Side-chain chemistry in a nanobody designed against an integrase

The target is an integrase from Streptomycetaceae, possibly a single domain of it: MEHAPFPPDLLQLQADWHRTYAALAAPHPLHPTALRRRLQILSGRLLWHPYWSGPAGTPAARVELRRRARTLEPLP

The starting binder is a nanobody, numbered sequentially rather than by an antibody scheme: QLQLVESGGGLVQAGGSMRLSCAASRNEPILDMGWHRQAPGKQRELVANIGFGSTHYADSVKGRFTISRDNTKNTVYLQMNSLKVEDTAVYYCAADTVDDFRWYWGQGTQVTVSS

Structure prediction before any mutation:
């Protein structure tokens, strides 16, 4: 079923989270302390995003956000 | 304040090749680096992006362009082969820094492909 479009900033936050996580998951990650800090900050921004307080902010929407953001081209 | 410096643009005939380079001014942690382009009257578009162990290409350049990076120099390269007139654009380097949560952009370098 089609659901409301995600805000562009929320999509980008989730995509940035995925890229940061993948960089940390490498066997010998470059700059791991900086990447962990970035991941922590991104996680907080995702958790407290106002979208989740609205009627579209369902558990299914969180799953769909993660799915959509994995295929998103890097911004700008 | 990170600065990105592009080099390598210019005029080339269709079917030819060109290599772009972009170096970051500091050894700052950079997650992704990439190339975007903007033709006159058109929107800026992604050409290629490279992260840690991943690459992505626009469909219009797949098989013709190759992106690579040297993490020790914070430098990204774009090898452009089999150039077409429609590749004519200003090419911008971009980098996503780990600490600043923002993308930085170069000033752009003109690539002109003549027939």
């Amino acid at each position: 079923m089609e659901h409301a479009p995600f805000p562009p900033d929320l999509l980008q936050l989730q995509a940035d989270w995925h890229r940061t996580y993948a960089a940390l998951a490498a066997p010998h990650p470059l700059h791991p302390t900086a990447l962990r800090r970035r991941l922590q900050i991104l996680s907080g921004r995702l958790l407290w995003h106002p979208y989740w307080s609205g009627p579209a902010g369902t558990p299914a929407a969180r799953v769909e956000l993660r799915r959509r953001a994995r295929t998103l081209e890097p911004l700008p | 304040q990170l600065q990105l410096v592009e080099s390598g643009g210019g005029l080339v005939q269709a079917g030819g090749s060109m290599r772009l380079s972009c170096a970051a001014s500091r050894n700052e942690p950079i997650l992704d680096m990439g190339w975007h382009r903007q033709a006159p009257g058109k929107q800026r578009e992604l050409v290629a992006n490279i992260g840690f162990g991943s690459t992505h290409y626009a469909d219009s350049v797949k098989g013709r362009f190759t992106i690579s990076r040297d993490n020790t120099k914070n430098t990204v390269y774009l090898q452009m082969n089999s150039l077409k007139v429609e590749d004519t654009a200003v090419y911008y380097c971009a980098a996503d820094t780990v600490d600043d949560f923002r993308w930085y952009w170069g000033q752009g370098t003109q690539v002109t492909v003549s027939s």

All structures and outcomes here are computed, with each effect judged by how a structure prediction model scores the interface and nothing measured in a laboratory.

The first variant of the binder combines p.Leu31Glu in CDR1 with p.Asp96Trp in CDR3, and it ranks far worse than the starting design. Originally, binder Leu31 rests against target Arg19, while binder Asp96 forms salt bridges with target Arg19 and Arg38. The variant cannot be placed reliably on the target, so its contacts are unknown. Losing either the nonpolar contact or the bridging charge could be responsible.

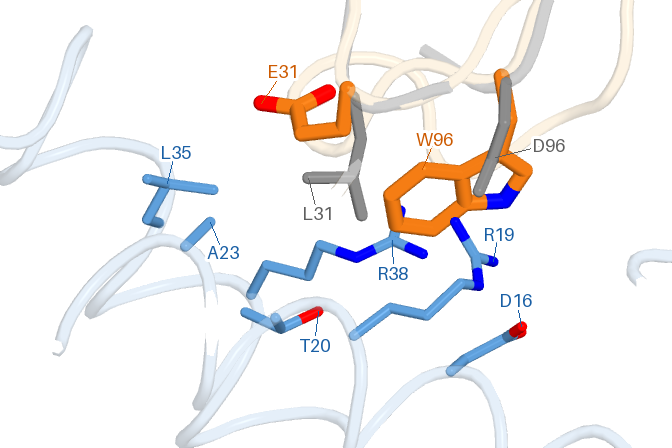
Mutations p.Leu31Glu and p.Asp96Trp are laid onto the earlier pose, with old side chains gray, new ones orange and target residues, including Arg19 and Arg38, blue. Throughout, dashed lines are the polar contacts of just the one model drawn; some don't hold up in repeat predictions, and the text doesn't count them.

Made alone in the starting design, p.Leu31Gln also underperforms by a wide margin in silico. Glutamine puts a polar amide where leucine lay against target Arg19, and no dependable pose emerges. Arginine has a hydrocarbon stem beneath its charged tip, which may explain a preference for a nonpolar neighbor here.

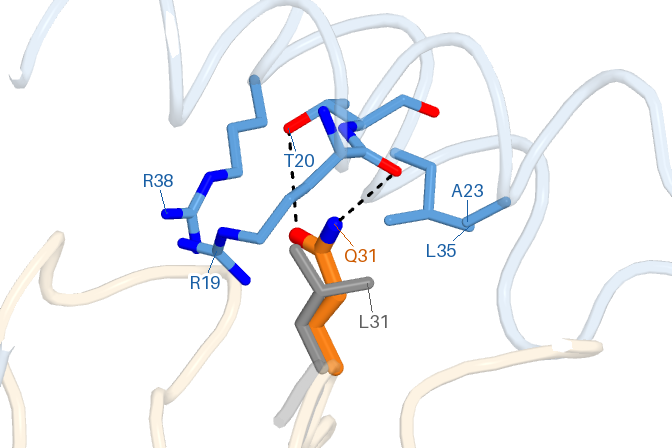
Mutation p.Leu31Gln is shown near target Arg19, Thr20, Ala23 and Leu35.

Pairing p.Asn49Lys in CDR2 with p.Val98Ala in CDR3 gives a variant inferior to the start by the score. Binder Asn49 had touched target Pro74, and binder Val98 had nestled against target Ala34, Leu35 and Arg38. The new arrangement is uncertain. Alanine may cover too little of that helical patch, or the long, charged lysine may fit poorly beside the proline.

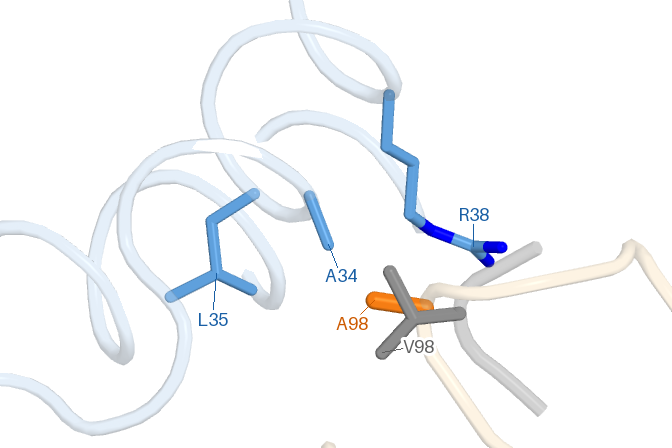
Mutation p.Val98Ala is shown with target Ala34, Leu35 and Arg38.

With p.Thr97Ser in CDR3, the binder ranks better than the start and becomes the best design so far. Both residues make a backbone hydrogen bond with target Arg38, so the contacts do not explain the gain. Removing threonine's branching methyl group may let the loop settle more comfortably.

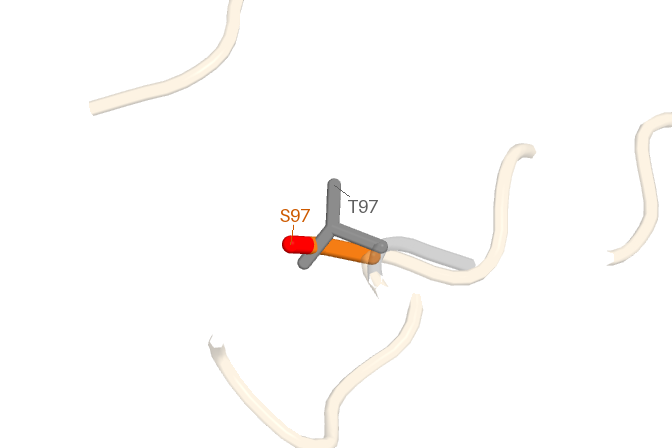
Mutation p.Thr97Ser is shown with no target residue near enough to be drawn.

On this Ser97 background, p.Asp96Trp and p.Trp103Asn, both in CDR3, together rank far worse. The first removes the acid bridging target Arg19 and Arg38. The second removes a tryptophan that lies against target Pro76 and hydrogen-bonds to the backbone of target Leu75. The model finds no convincing complex, and either loss could account for that.

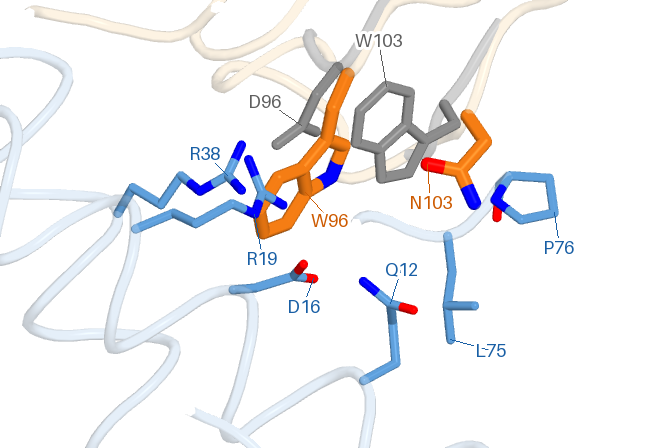
Mutations p.Asp96Trp and p.Trp103Asn are laid onto the earlier pose beside target Arg19, Arg38, Leu75 and Pro76.

The CDR1 mutation p.Asp32Glu underperforms the best design so far in silico. Like aspartate, glutamate lies against target Arg19 and forms a salt bridge with it, so no lost contact accounts for the decline. Its extra methylene group may make the same pairing more strained or more costly to hold in place.

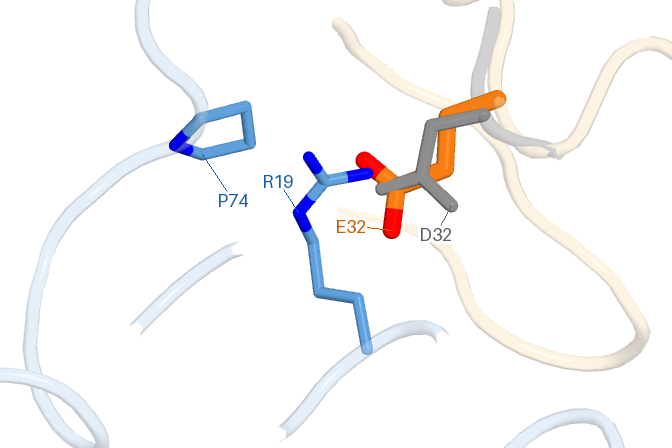
Mutation p.Asp32Glu is shown with target Arg19 and Pro74.

When p.Asp32Glu is accompanied by p.Val98Asn, the result is far inferior by the score to the Ser97 design. No trustworthy pose remains. Because the drop exceeds that from p.Asp32Glu alone, the asparagine probably adds a penalty of its own. Its amide seems a poor substitute for valine against the nonpolar surfaces of target Ala34, Leu35 and Arg38.

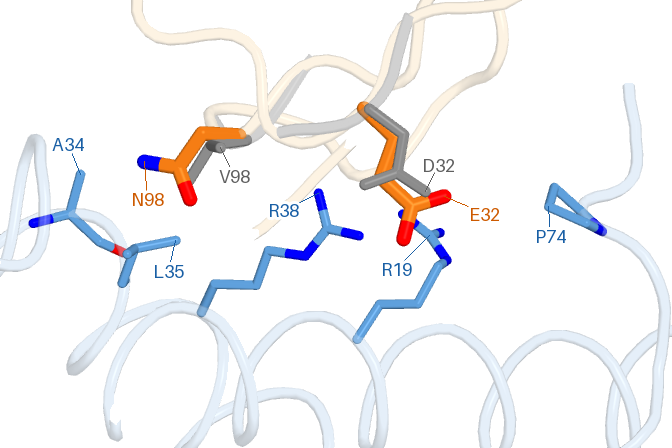
Mutations p.Asp32Glu and p.Val98Asn are laid onto the earlier pose near target Arg19, Ala34, Leu35 and Arg38.

A variant carrying p.Leu31Gln and p.Asp96Tyr ranks far worse than the best design so far. It gives up both the leucine against target Arg19 and the acid paired with target Arg19 and Arg38, and its placement is unresolved. Since p.Leu31Gln was already very damaging alone, this says little about tyrosine itself.

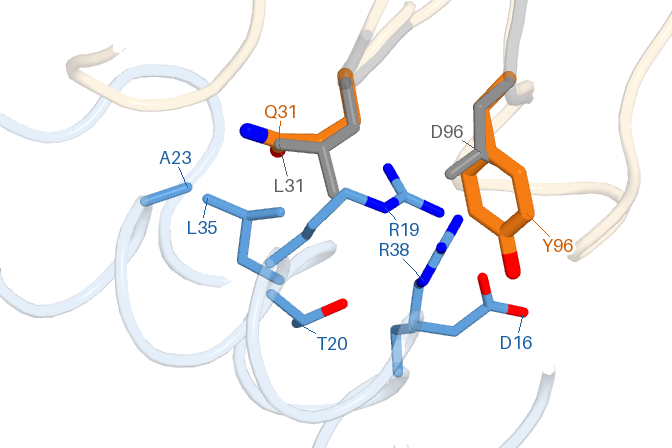
Mutations p.Leu31Gln and p.Asp96Tyr are laid onto the earlier pose with target Asp16, Arg19, Leu35 and Arg38.

Next, p.Phe52Leu in CDR2 and p.Phe101Leu in CDR3 together outperform the Ser97 design in silico, and both are carried forward. Binder Phe52 had contacted target Ala23, Leu30 and Leu35, whereas leucine only grazes the first two. Binder Leu101 keeps the contacts that phenylalanine made with target Arg38, Ile41 and Leu42. A smaller nonpolar side chain may fit more easily at one or both sites, but no added contact explains the gain, and neither mutation can be credited alone.

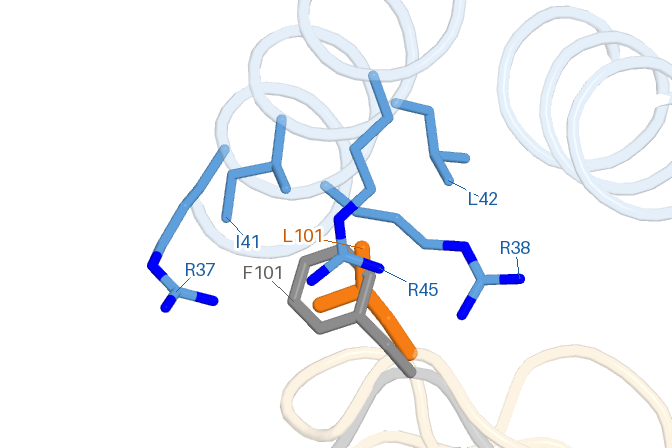
Mutation p.Phe101Leu is shown with target Arg38, Ile41, Leu42 and Arg45.

Against this new best design so far, p.Asp32Tyr is inferior by the score. Tyrosine still touches target Arg19 and also reaches target Pro74, whose backbone gains a hydrogen bond from binder Asn49. However, target Arg19 loses its salt bridges to both binder position 32 and binder Asp96. The added contacts apparently do not repay the lost charge pairing.

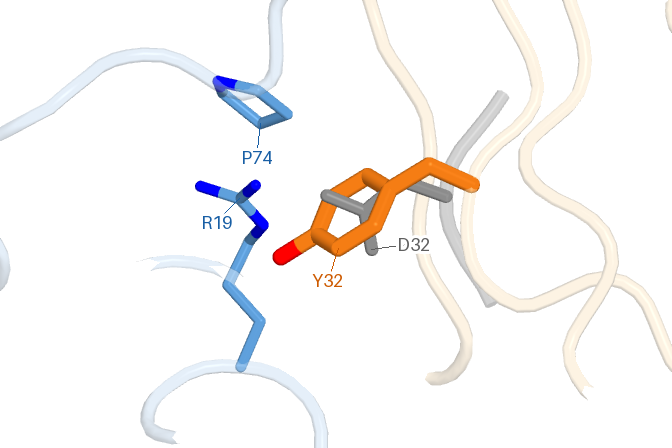
Mutation p.Asp32Tyr is shown beside target Arg19 and Pro74.

Combining p.Asp96Glu with p.Leu101Ser makes the binder rank far worse than the best design so far. Glutamate preserves the salt bridges to target Arg19 and Arg38, but serine leaves target Ile41 and Leu42 and scarcely reaches target Arg38. Binder Ser97 also loses its backbone hydrogen bond to that arginine, although binder Leu52 settles against target Ala23. The loss of hydrophobic cover from binder position 101 looks the likelier cause.

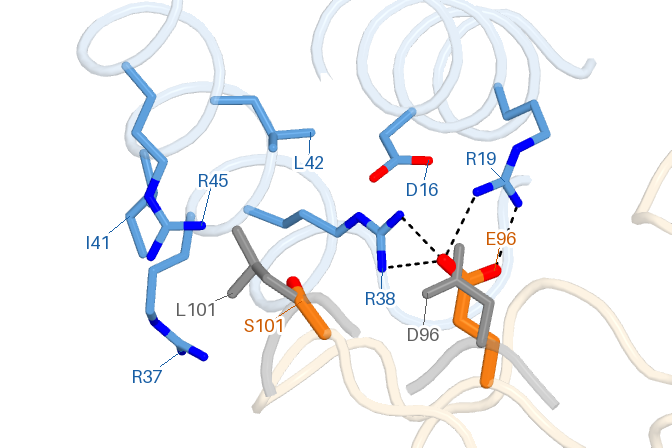
Mutations p.Asp96Glu and p.Leu101Ser are shown with target Arg19, Arg38, Ile41 and Leu42.

Pairing p.Asp96Glu with the CDR2 mutation p.His56Thr proves superior by the score, and this variant becomes the best design so far. Binder His56 had no consistent partner, whereas threonine touches target Glu73 and hydrogen-bonds to it. Binder Glu96 keeps both salt bridges and, like aspartate, sits near the negative charge of target Asp16. Binder Val98 gains a backbone hydrogen bond to target Arg38, while the packing of binder Asn49 against target Pro74 and of binder Trp103 against target Leu75 is lost. The new hydrogen bonds may outweigh those losses, though the share due to each mutation is unknown.

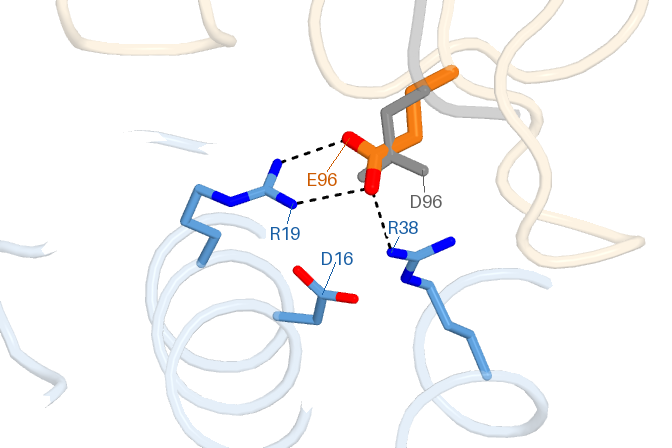
Mutation p.Asp96Glu is shown with target Asp16, Arg19 and Arg38.

From that design, the CDR3 pair p.Glu96Gln and p.Asp99Met underperforms heavily in silico. Binder Glu96 had bridged target Arg19 and Arg38, while binder Asp99 only brushed target Ala34, and the variant has no reliable pose. Glutamine is nearly the same shape as glutamate but neutral, which points to a need for charge there. The second mutation also removes an acid, however, and may contribute.

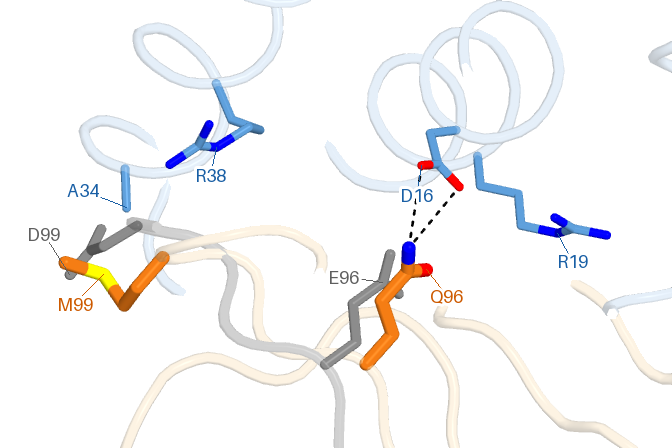
Mutations p.Glu96Gln and p.Asp99Met are shown with target Asp16, Arg19, Ala34 and Arg38.

The single mutation p.Leu101Arg ranks worse than the best design so far. Arginine maintains leucine's contacts with target Arg38, Ile41 and Leu42, but it brings a positive charge close to target Arg45. The backbone hydrogen bond from binder Val98 to target Arg38 also disappears. Repulsion plausibly offsets otherwise adequate packing.

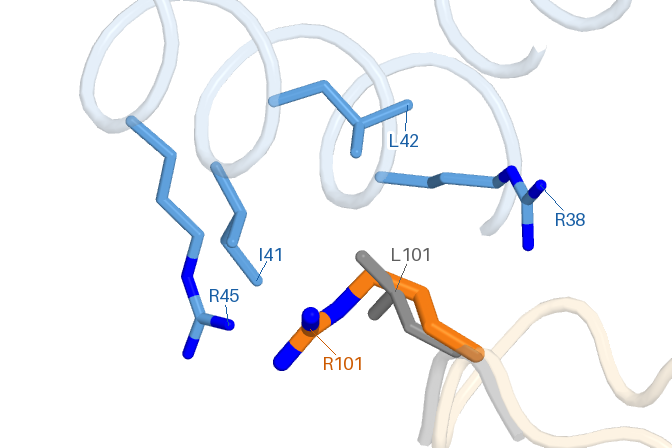
Mutation p.Leu101Arg is shown against target Arg38, Ile41, Leu42 and Arg45.

By the score, p.Trp103Lys is far inferior to the best design so far. Tryptophan had spanned target Pro74 and Pro76. Lysine keeps only the latter contact and adds a hydrogen bond to the backbone of target Leu75, while binder Thr56 loses its packing against target Glu73. Aromatic faces pair well with proline rings, and a thin, flexible chain probably cannot replace that broad surface.

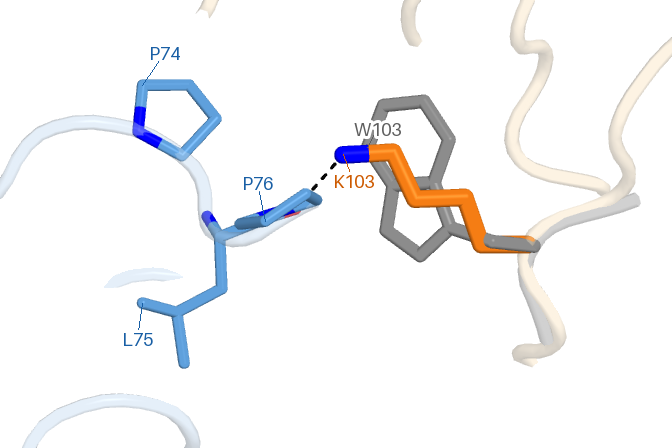
Mutation p.Trp103Lys is shown with target Pro74, Leu75 and Pro76.

Introducing p.Asn49Lys along with p.Leu101Phe yields a variant that underperforms the best design so far in silico. Lysine hydrogen-bonds to the backbone of target Pro74, a residue that asparagine only skimmed, and phenylalanine meets target Arg38, Ile41 and Leu42 as leucine did. Binder Asp99 gains a backbone hydrogen bond to target Arg37, but binder Val98 loses its own to target Arg38, and binder Trp103 comes away from target Pro74. These losses may explain the decline, which cannot be assigned to either mutation.

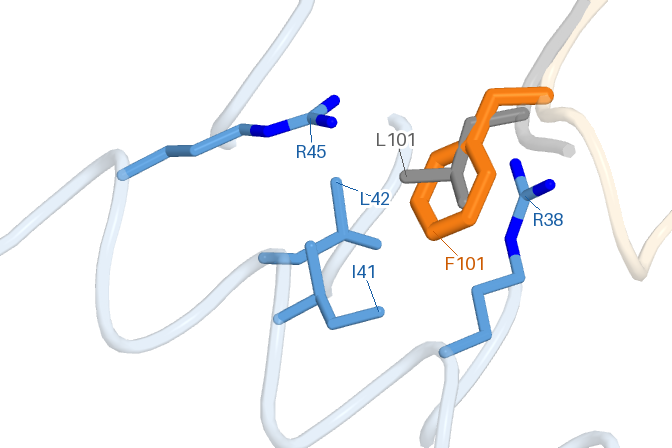
Mutation p.Leu101Phe is shown beside target Arg38, Ile41, Leu42 and Arg45.

The best design overall carries p.Phe52Leu, p.His56Thr, p.Asp96Glu, p.Thr97Ser and p.Phe101Leu. It ranks far better than the start, and its interface is predicted with confidence.

Its sequence is: QLQLVESGGGLVQAGGSMRLSCAASRNEPILDMGWHRQAPGKQRELVANIGLGSTTYADSVKGRFTISRDNTKNTVYLQMNSLKVEDTAVYYCAAESVDDLRWYWGQGTQVTVSS

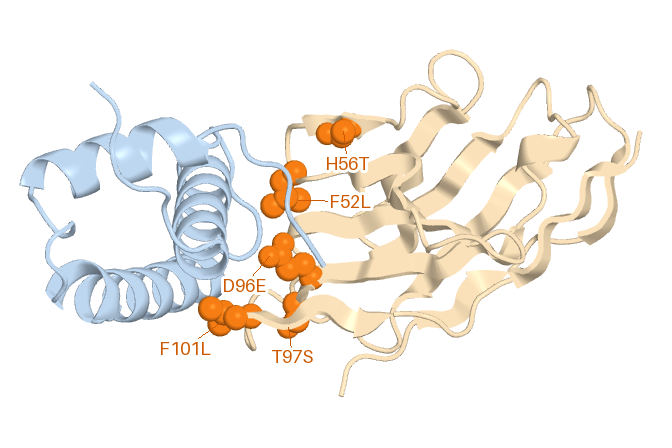
The whole final complex is shown with the target pale blue, the binder pale orange and the side chains that differ from the start as orange spheres.

Against this target, the predictions favor a binder that surrounds target Arg19 and Arg38 with acids and nonpolar side chains. Binder position 32 does best as aspartate, paired with target Arg19, and binder position 96 suits an acid that reaches both arginines, glutamate in the best design. Around them, binder Leu31 lies against target Arg19, binder Val98 covers target Ala34 and Leu35, and binder Leu101 covers target Ile41 and Leu42. Serine is preferred to threonine at binder position 97, where the loop makes backbone hydrogen bonds with target Arg38.

At the target's C-terminal tail, the predictions favor binder Trp103 across target Pro74 and Pro76, with the binder's unvaried framework residues His36 and Trp105 also meeting the latter proline. Binder Thr56, which hydrogen-bonds to target Glu73, and binder Leu52 are each supported only as half of a pair. The changes to avoid in the binder are a polar residue at 31, a longer acid or tyrosine at 32, a positive charge at 101 and lysine at 103. On the less direct evidence of double mutations, the predictions also disfavor an uncharged residue at 96, a smaller or polar one at 98, serine at 101 and lysine at 49.